# Designing a helical minibinder against a PIN domain-containing protein

Target, a PIN domain-containing protein: MSIVLIDTCVLTDLATPESECFPWSADTLECLDADHVFVINPIIYAECAIGYTTIEEMEAFIAHLDFSVKPLPHEALFLAGKAFLHYRKNKGLKSNVLPDFFIGAHAAVEKYLLMTRDKGRFSTYFPSVELILPFQ

Starting binder, 88 residues: MTIKERYAERLLRLKEDMLEKAETLSPENREIFKREVREQAKLMMHQLAKKVSELRAAGASDEELEAALDERVEIHTHYFEIQYKKRQ

This is the structural model for those sequences.
């Protein structure tokens, strides 16, 4: 059974039924559910938490979806740091992209599929990661 | 009825109960909450089928399966109660 890492934008979609993007995220989960296990990580958790007033509300949502939170192994943390260094050396000026490197590195090291709406976010530094993207 | 069918019926009752509770909300919040209940109920039904299949493959007894599904119903109920309270 394949494991799918759920990117922050997808997790946020699932929490926001009025969003334009909710139908894709919900329908894709529905289609993949029989053959896949869905997970998030602490970085995705933290990014999604920005939208919650209490931890109880967020925990109830995660429990409702039955997603598990997978820790990042040291290999993923190390790879993320090295990828960020290369980003900075290639004239990257934004520090706010570091979460992307953690998420991409986690999928790369664990060989997770990565479900996201943003194909450009991961392809440069993690080209080996298989993405689950919206159809046009 | 099979265990899966009984719990599908319980989840449909949860959906209907929450749609009924929605009628106490302001018109805007009512429609937002109803949409959430309908969409999350679809996901709940898929999760039920998967959970039953996984536990049976792992050798769960009827009693073990029922205990796990009771817990899932409680988790879903708690989630919807939180969402309703936010919109009161």

The site spans two helical stretches of the target, one running from F22 to D33 and the other from E57 to L65. Around them lie the loop containing P17 and E18, the strand residue H36, and the loop residues M1 and D66. The binder meets this surface with helices 2 and 3.

All structures and outcomes here are model predictions, and none has been checked by experiment. Each design is made from the working design, meaning the best one so far, and is compared with it.

## Polar contacts around D66 and D33

Computed against the starting binder, R72L is strongly negative for binding. R72, on binder helix 3, hydrogen bonds to the backbone of target A63 and H64 and lies against D66, forming a salt bridge with it. Leucine can make none of these polar contacts, which probably explains why the variant cannot be placed reliably on the target. R72 stays.

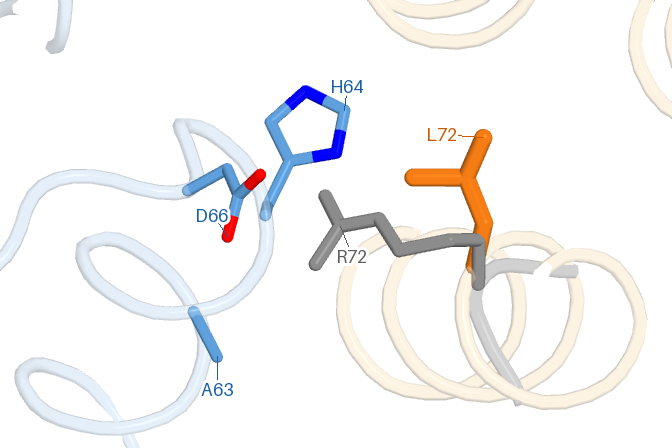
R72L is overlaid on the earlier pose near target A63, H64 and D66, with the old side chain gray, the new one orange and target residues blue. These views use one predicted model apiece and draw its polar contacts as dashes; the discussion ignores those that don't recur across predictions.

The Q47M variant is predicted to engage the target far less strongly than the working design. Q47, on binder helix 2, hydrogen bonds to the backbone of target H64 and L65. Methionine has similar reach but lacks the amide, so it would likely leave those backbone groups without a partner. No dependable binding mode emerges, and Q47 is retained.

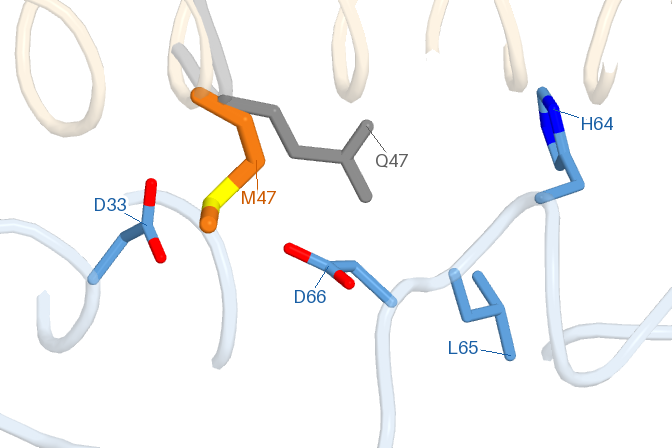
Q47M is overlaid on the earlier pose beside target D33, H64, L65 and D66.

Introduced into the working design, K50L greatly loosens predicted binding. K50, also on helix 2, rests against target M1 and D33, hydrogen bonds to the backbone of D33 and H36, and pairs with the charge of D33. Leucine offers only hydrocarbon, and the complex becomes uncertain, suggesting that the charged tip matters. The substitution is dropped.

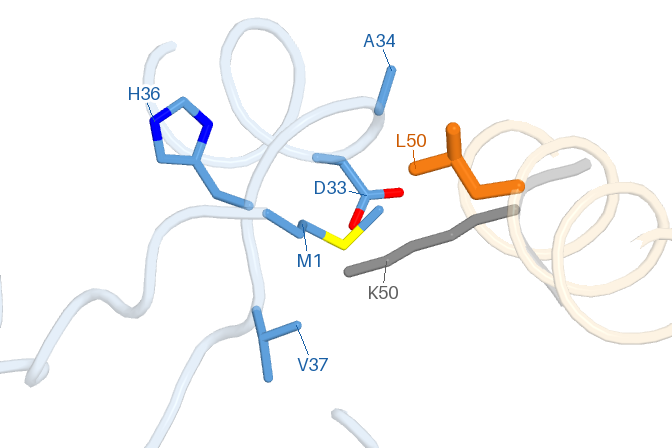
K50L is overlaid on the earlier pose near target M1, D33 and H36.

The K50P variant is expected to bind far more weakly than the working design. Proline removes the same hydrogen bonds and salt bridge, and it may also distort helix 2 because it has no backbone NH. With no reliable structure of the complex, the two effects cannot be separated. K50 stays.

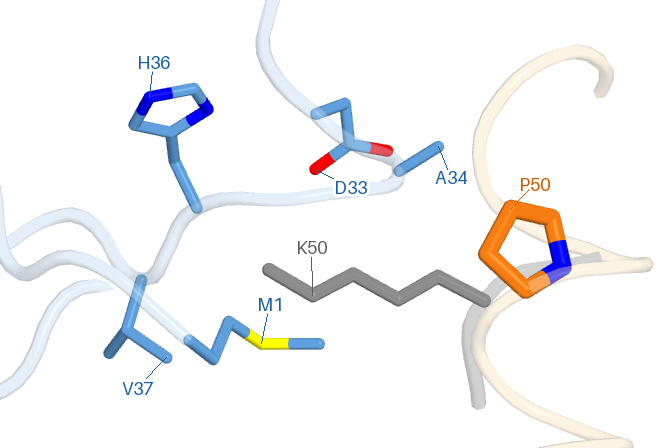
K50P is overlaid on the earlier pose near target M1, D33 and H36.

With K50F, the model has the target held far more weakly, again without a trustworthy placement. An aromatic ring supplies plenty of surface but cannot replace lysine's bonds to D33 and H36. Together with the leucine result, this suggests that hydrophobic bulk is a poor match for this acidic spot. Lysine is kept.

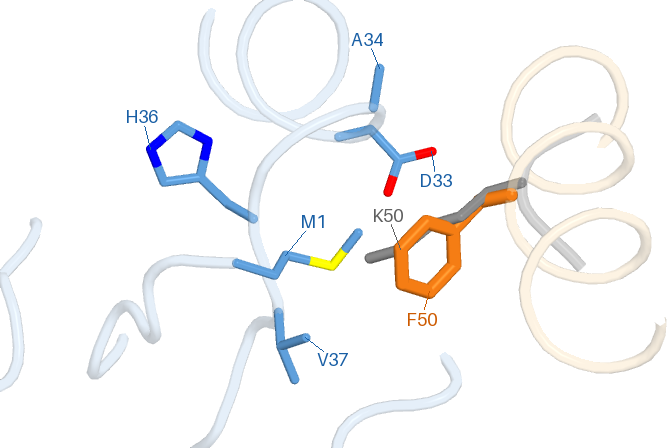
K50F is overlaid on the earlier pose near target M1, D33 and H36.

## The H64 helix and the P17 loop

Relative to the working design, H76L computes as strongly negative for binding. H76, on binder helix 3, both touches target H64 and hydrogen bonds to it. Leucine might supply the close contact but not the bond, a plausible reason that the model finds no convincing complex. H76 remains.

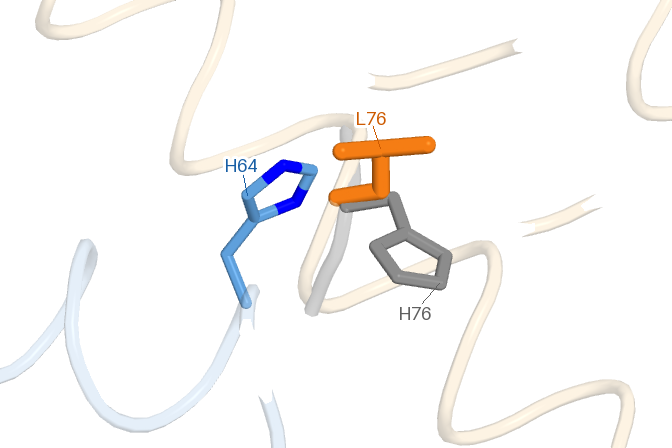
H76L is overlaid on the earlier pose beside target H64.

The Y79R variant engages the target less strongly in the prediction. The ring of Y79, on helix 3, covers target A60, F61 and H64. Arginine still reaches F61 and H64 but loses A60, and binder H46 also loses its hydrogen bond to target E30. A flat ring seems to suit this largely nonpolar patch better than a flexible, charged chain, and Y79 is kept.

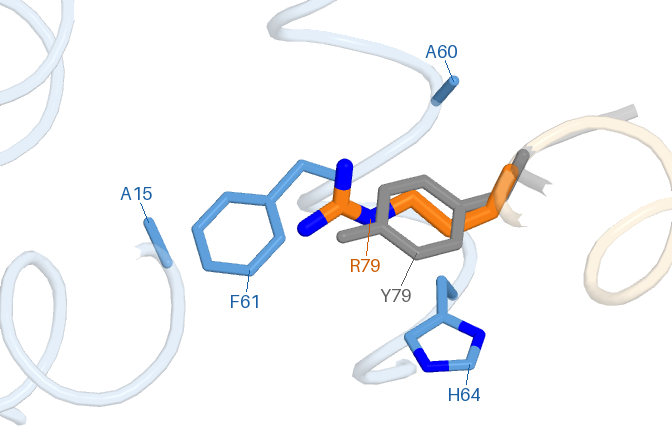
Y79R is shown with target A60, F61 and H64.

Placed in the working design, E36K sharply loosens modelled binding. E36, on binder helix 2, lies against target P17. Lysine keeps that contact and adds a hydrogen bond to the backbone of target A15, so the contacts do not explain the loss. One possibility is that a positive charge is unfavorable next to binder R35. The substitution is dropped.

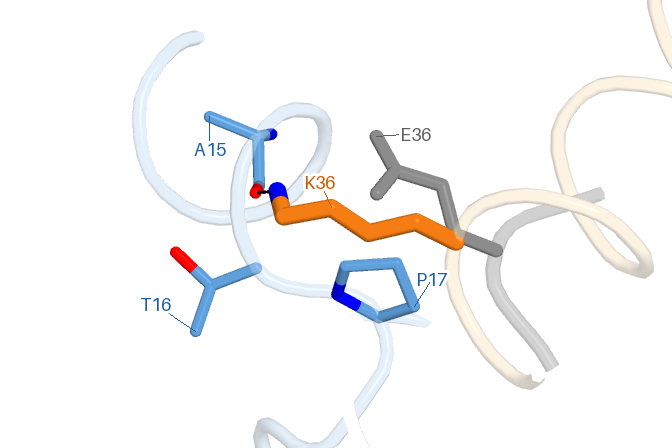
E36K is shown with target A15, T16 and P17.

## Helix 1, helix 3 and the E30 contact

The R13Q variant is predicted to bind more strongly than the working design. Position 13 is on binder helix 1, and neither arginine nor glutamine makes a lasting contact with the target. The benefit is presumably indirect, perhaps through the binder's charge or helix arrangement, but the contacts give no answer. R13Q is carried forward into the working design.

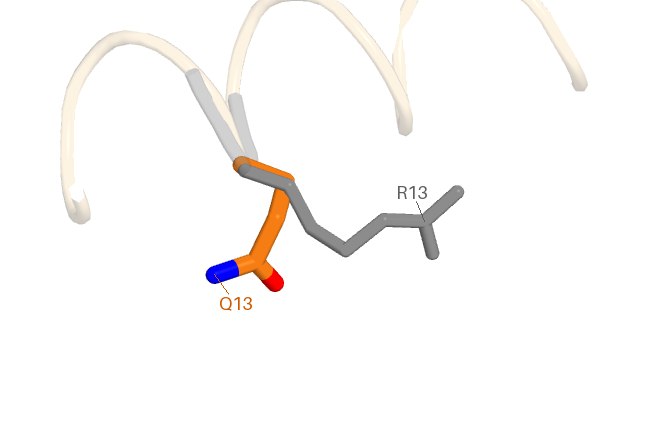
R13Q is shown with no target residue close enough to be drawn.

Should R72M be adopted, the target is expected to be held far more weakly. Methionine comes closer than leucine to arginine's length, yet it too lacks the groups that bond to the backbone of target A63 and H64 and pair with D66. The placement is again unreliable, so reach alone appears insufficient. R72 stays.

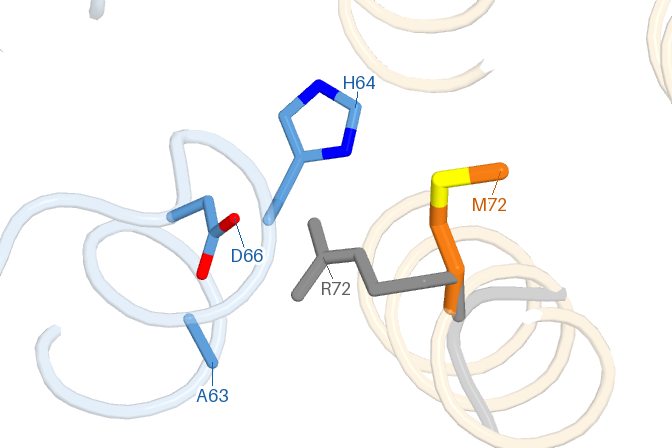
R72M is overlaid on the earlier pose near target A63, H64 and D66.

Computed against the working design, I82Y is essentially flat for binding. Both isoleucine and tyrosine lie against target E57 from this position on helix 3. Binder K86 gains a salt bridge to E57 in the variant, without a clear overall benefit. This edge of the site appears to have room for a larger residue, but the working design keeps I82.

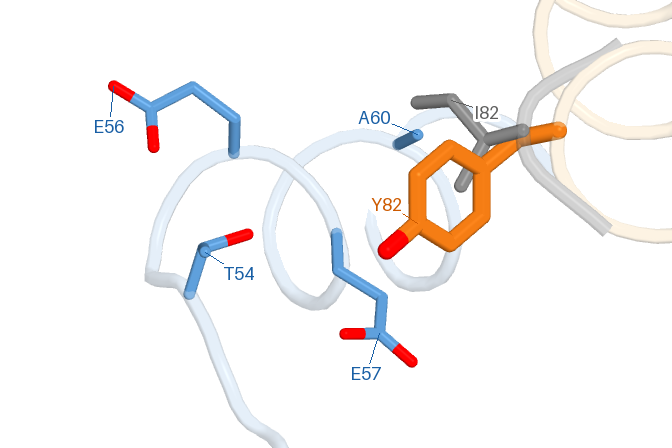
I82Y is shown with target T54, E56, E57 and A60.

The R72P variant is modelled as engaging the target far less strongly, with no credible binding mode. Proline gives up arginine's bonds to A63, H64 and D66 and may bend helix 3 as well. As leucine and methionine favor helices and also fare badly, the missing polar head is the likeliest common cause. R72 is retained.

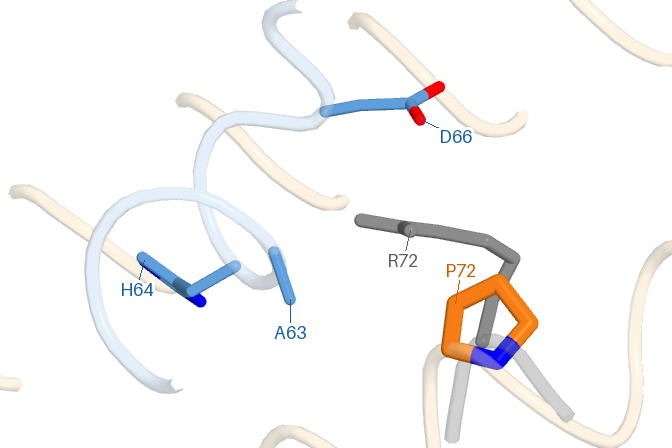
R72P is overlaid on the earlier pose near target A63, H64 and D66.

Built into the working design, K42N greatly weakens predicted binding and leaves the complex poorly defined. K42, on binder helix 2, lies against target E30. Asparagine is shorter, neutral and less suited to a helix, and any of these could contribute. The modest original contact does not by itself account for so large an effect. K42 stays.

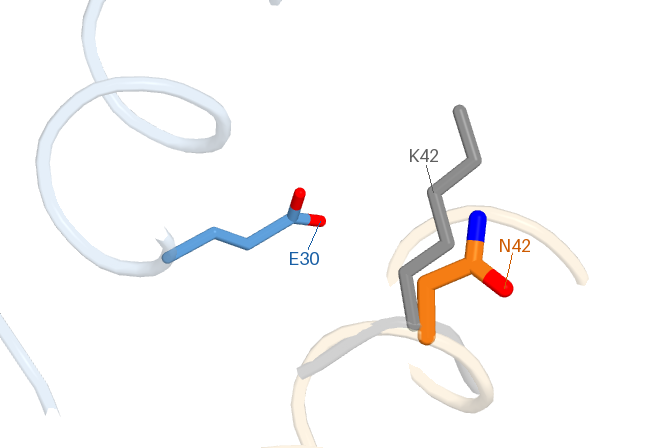
K42N is overlaid on the earlier pose beside target E30.

## The face around H64

The Q40S variant is expected to bind more strongly than the working design. In the working design, Q40 on helix 2 hydrogen bonds to the backbone of target L14, and both touches and hydrogen bonds to H64. Serine keeps only the bond to H64, while binder F80 newly comes into contact with that histidine. The smaller side chain may let helix 3 settle closer while preserving the useful polar contact. Q40S joins R13Q in the working design.

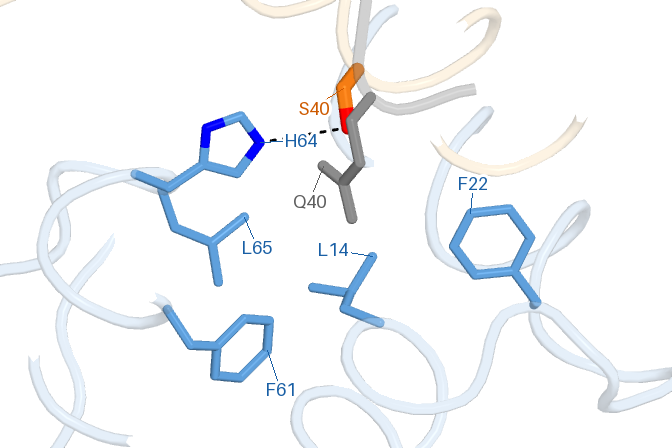
Q40S is shown with target L14, F22, F61, H64 and L65.

With Y79R added to this updated background, the target is predicted to be held far more weakly. Arginine again keeps F61 and H64 and gives up A60. Elsewhere, binder R35 gains contact with P17 and Q47 gains a bond to the H64 backbone, but I32 leaves P17, L43 leaves D33, and R87 loses its salt bridge to target E18. These scattered changes suggest that the tyrosine helps seat the whole binder, and Y79 stays.

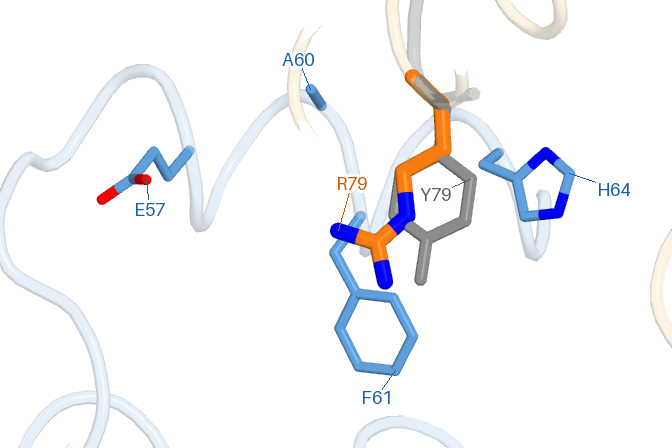
Y79R is shown with target E57, A60, F61 and H64.

## Charged positions on helix 2

Against the working design, K50R computes as roughly flat for binding. Arginine keeps the salt bridge and backbone hydrogen bond to target D33, lies against that residue, and adds a salt bridge to D66. It gives up lysine's contacts with M1 and H36, and binder L43 loses touch with D33. Set beside leucine, proline and phenylalanine, this points to a long, positively charged donor as the requirement. With no clear gain, K50 is kept.

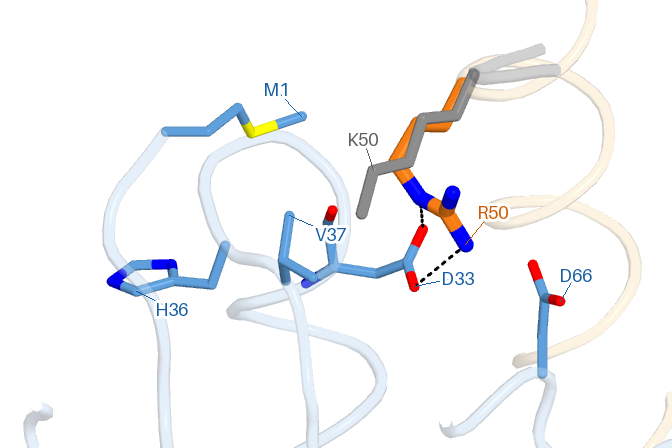
K50R is shown with target M1, D33, H36 and D66.

The K51S variant engages the target far less strongly in the model. Binder K51 forms a salt bridge with target D66, whereas serine makes no persistent contact and the binder adopts a different pose. The lysine probably works with R72 to fix the binder's position at D66, so it is retained.

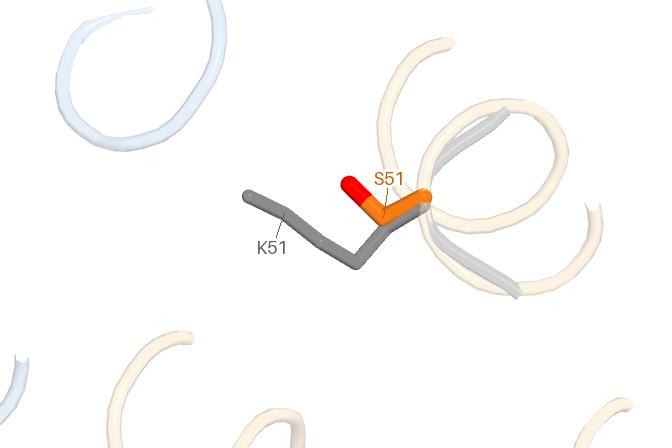
K51S is shown with the old binder overlaid on the new pose and no target residue close enough to be drawn.

Introduced into the working design, E36Q roughly preserves predicted binding. Glutamine lies against target P17 as glutamate does. Binder Q47 gains a bond to the H64 backbone, while L43, Y79 and F80 lose their respective contacts with D33, A60 and H64. The negative charge at position 36 therefore seems dispensable, although lysine is poorly tolerated in the earlier background. E36 stays.

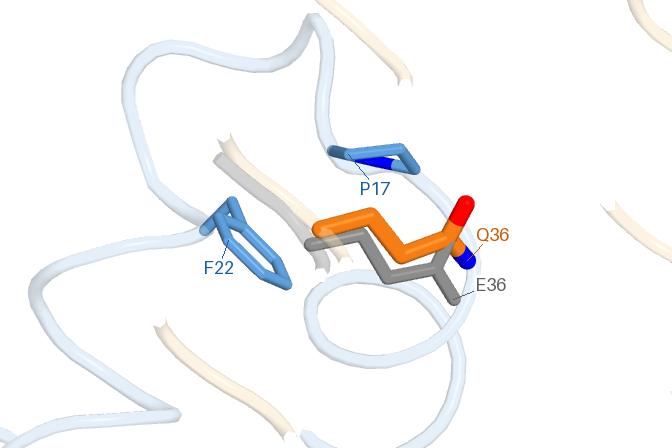
E36Q is shown with target P17 and F22.

## The resulting complex

The best design overall is R13Q+Q40S. It is predicted to bind far better than the starting binder, and its interface is modelled with confidence.

Final binder: MTIKERYAERLLQLKEDMLEKAETLSPENREIFKREVRESAKLMMHQLAKKVSELRAAGASDEELEAALDERVEIHTHYFEIQYKKRQ

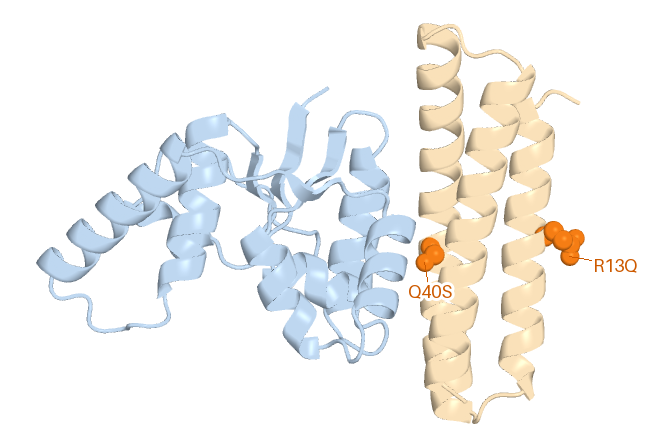
The whole final complex is shown with the target pale blue, the binder pale orange and the substituted side chains, R13Q+Q40S, as orange spheres.

## What the target wants from a binder

The predictions favor long, positively charged side chains facing the target's acidic residues. That means R72 and K51 at D66, lysine or arginine at position 50 for D33, and K42 beside E30. They also favor hydrogen bonds to exposed target backbone, supplied by Q47, K50 and R72.

Around target H64, the preferred arrangement combines polar partners, H76 and a small S40, with aromatic cover from Y79 and F80. Y79 also spans A60 and F61. The edges appear more forgiving, accepting tyrosine at binder position 82 and glutamine at 36. Away from the interface, glutamine is favored over arginine at 13, for reasons that remain unclear.

The models argue against nonpolar replacements at binder positions 47, 50, 72 and 76, including proline at 50 and 72. They also disfavor short neutral residues at 42 and 51, lysine at 36, and arginine at 79.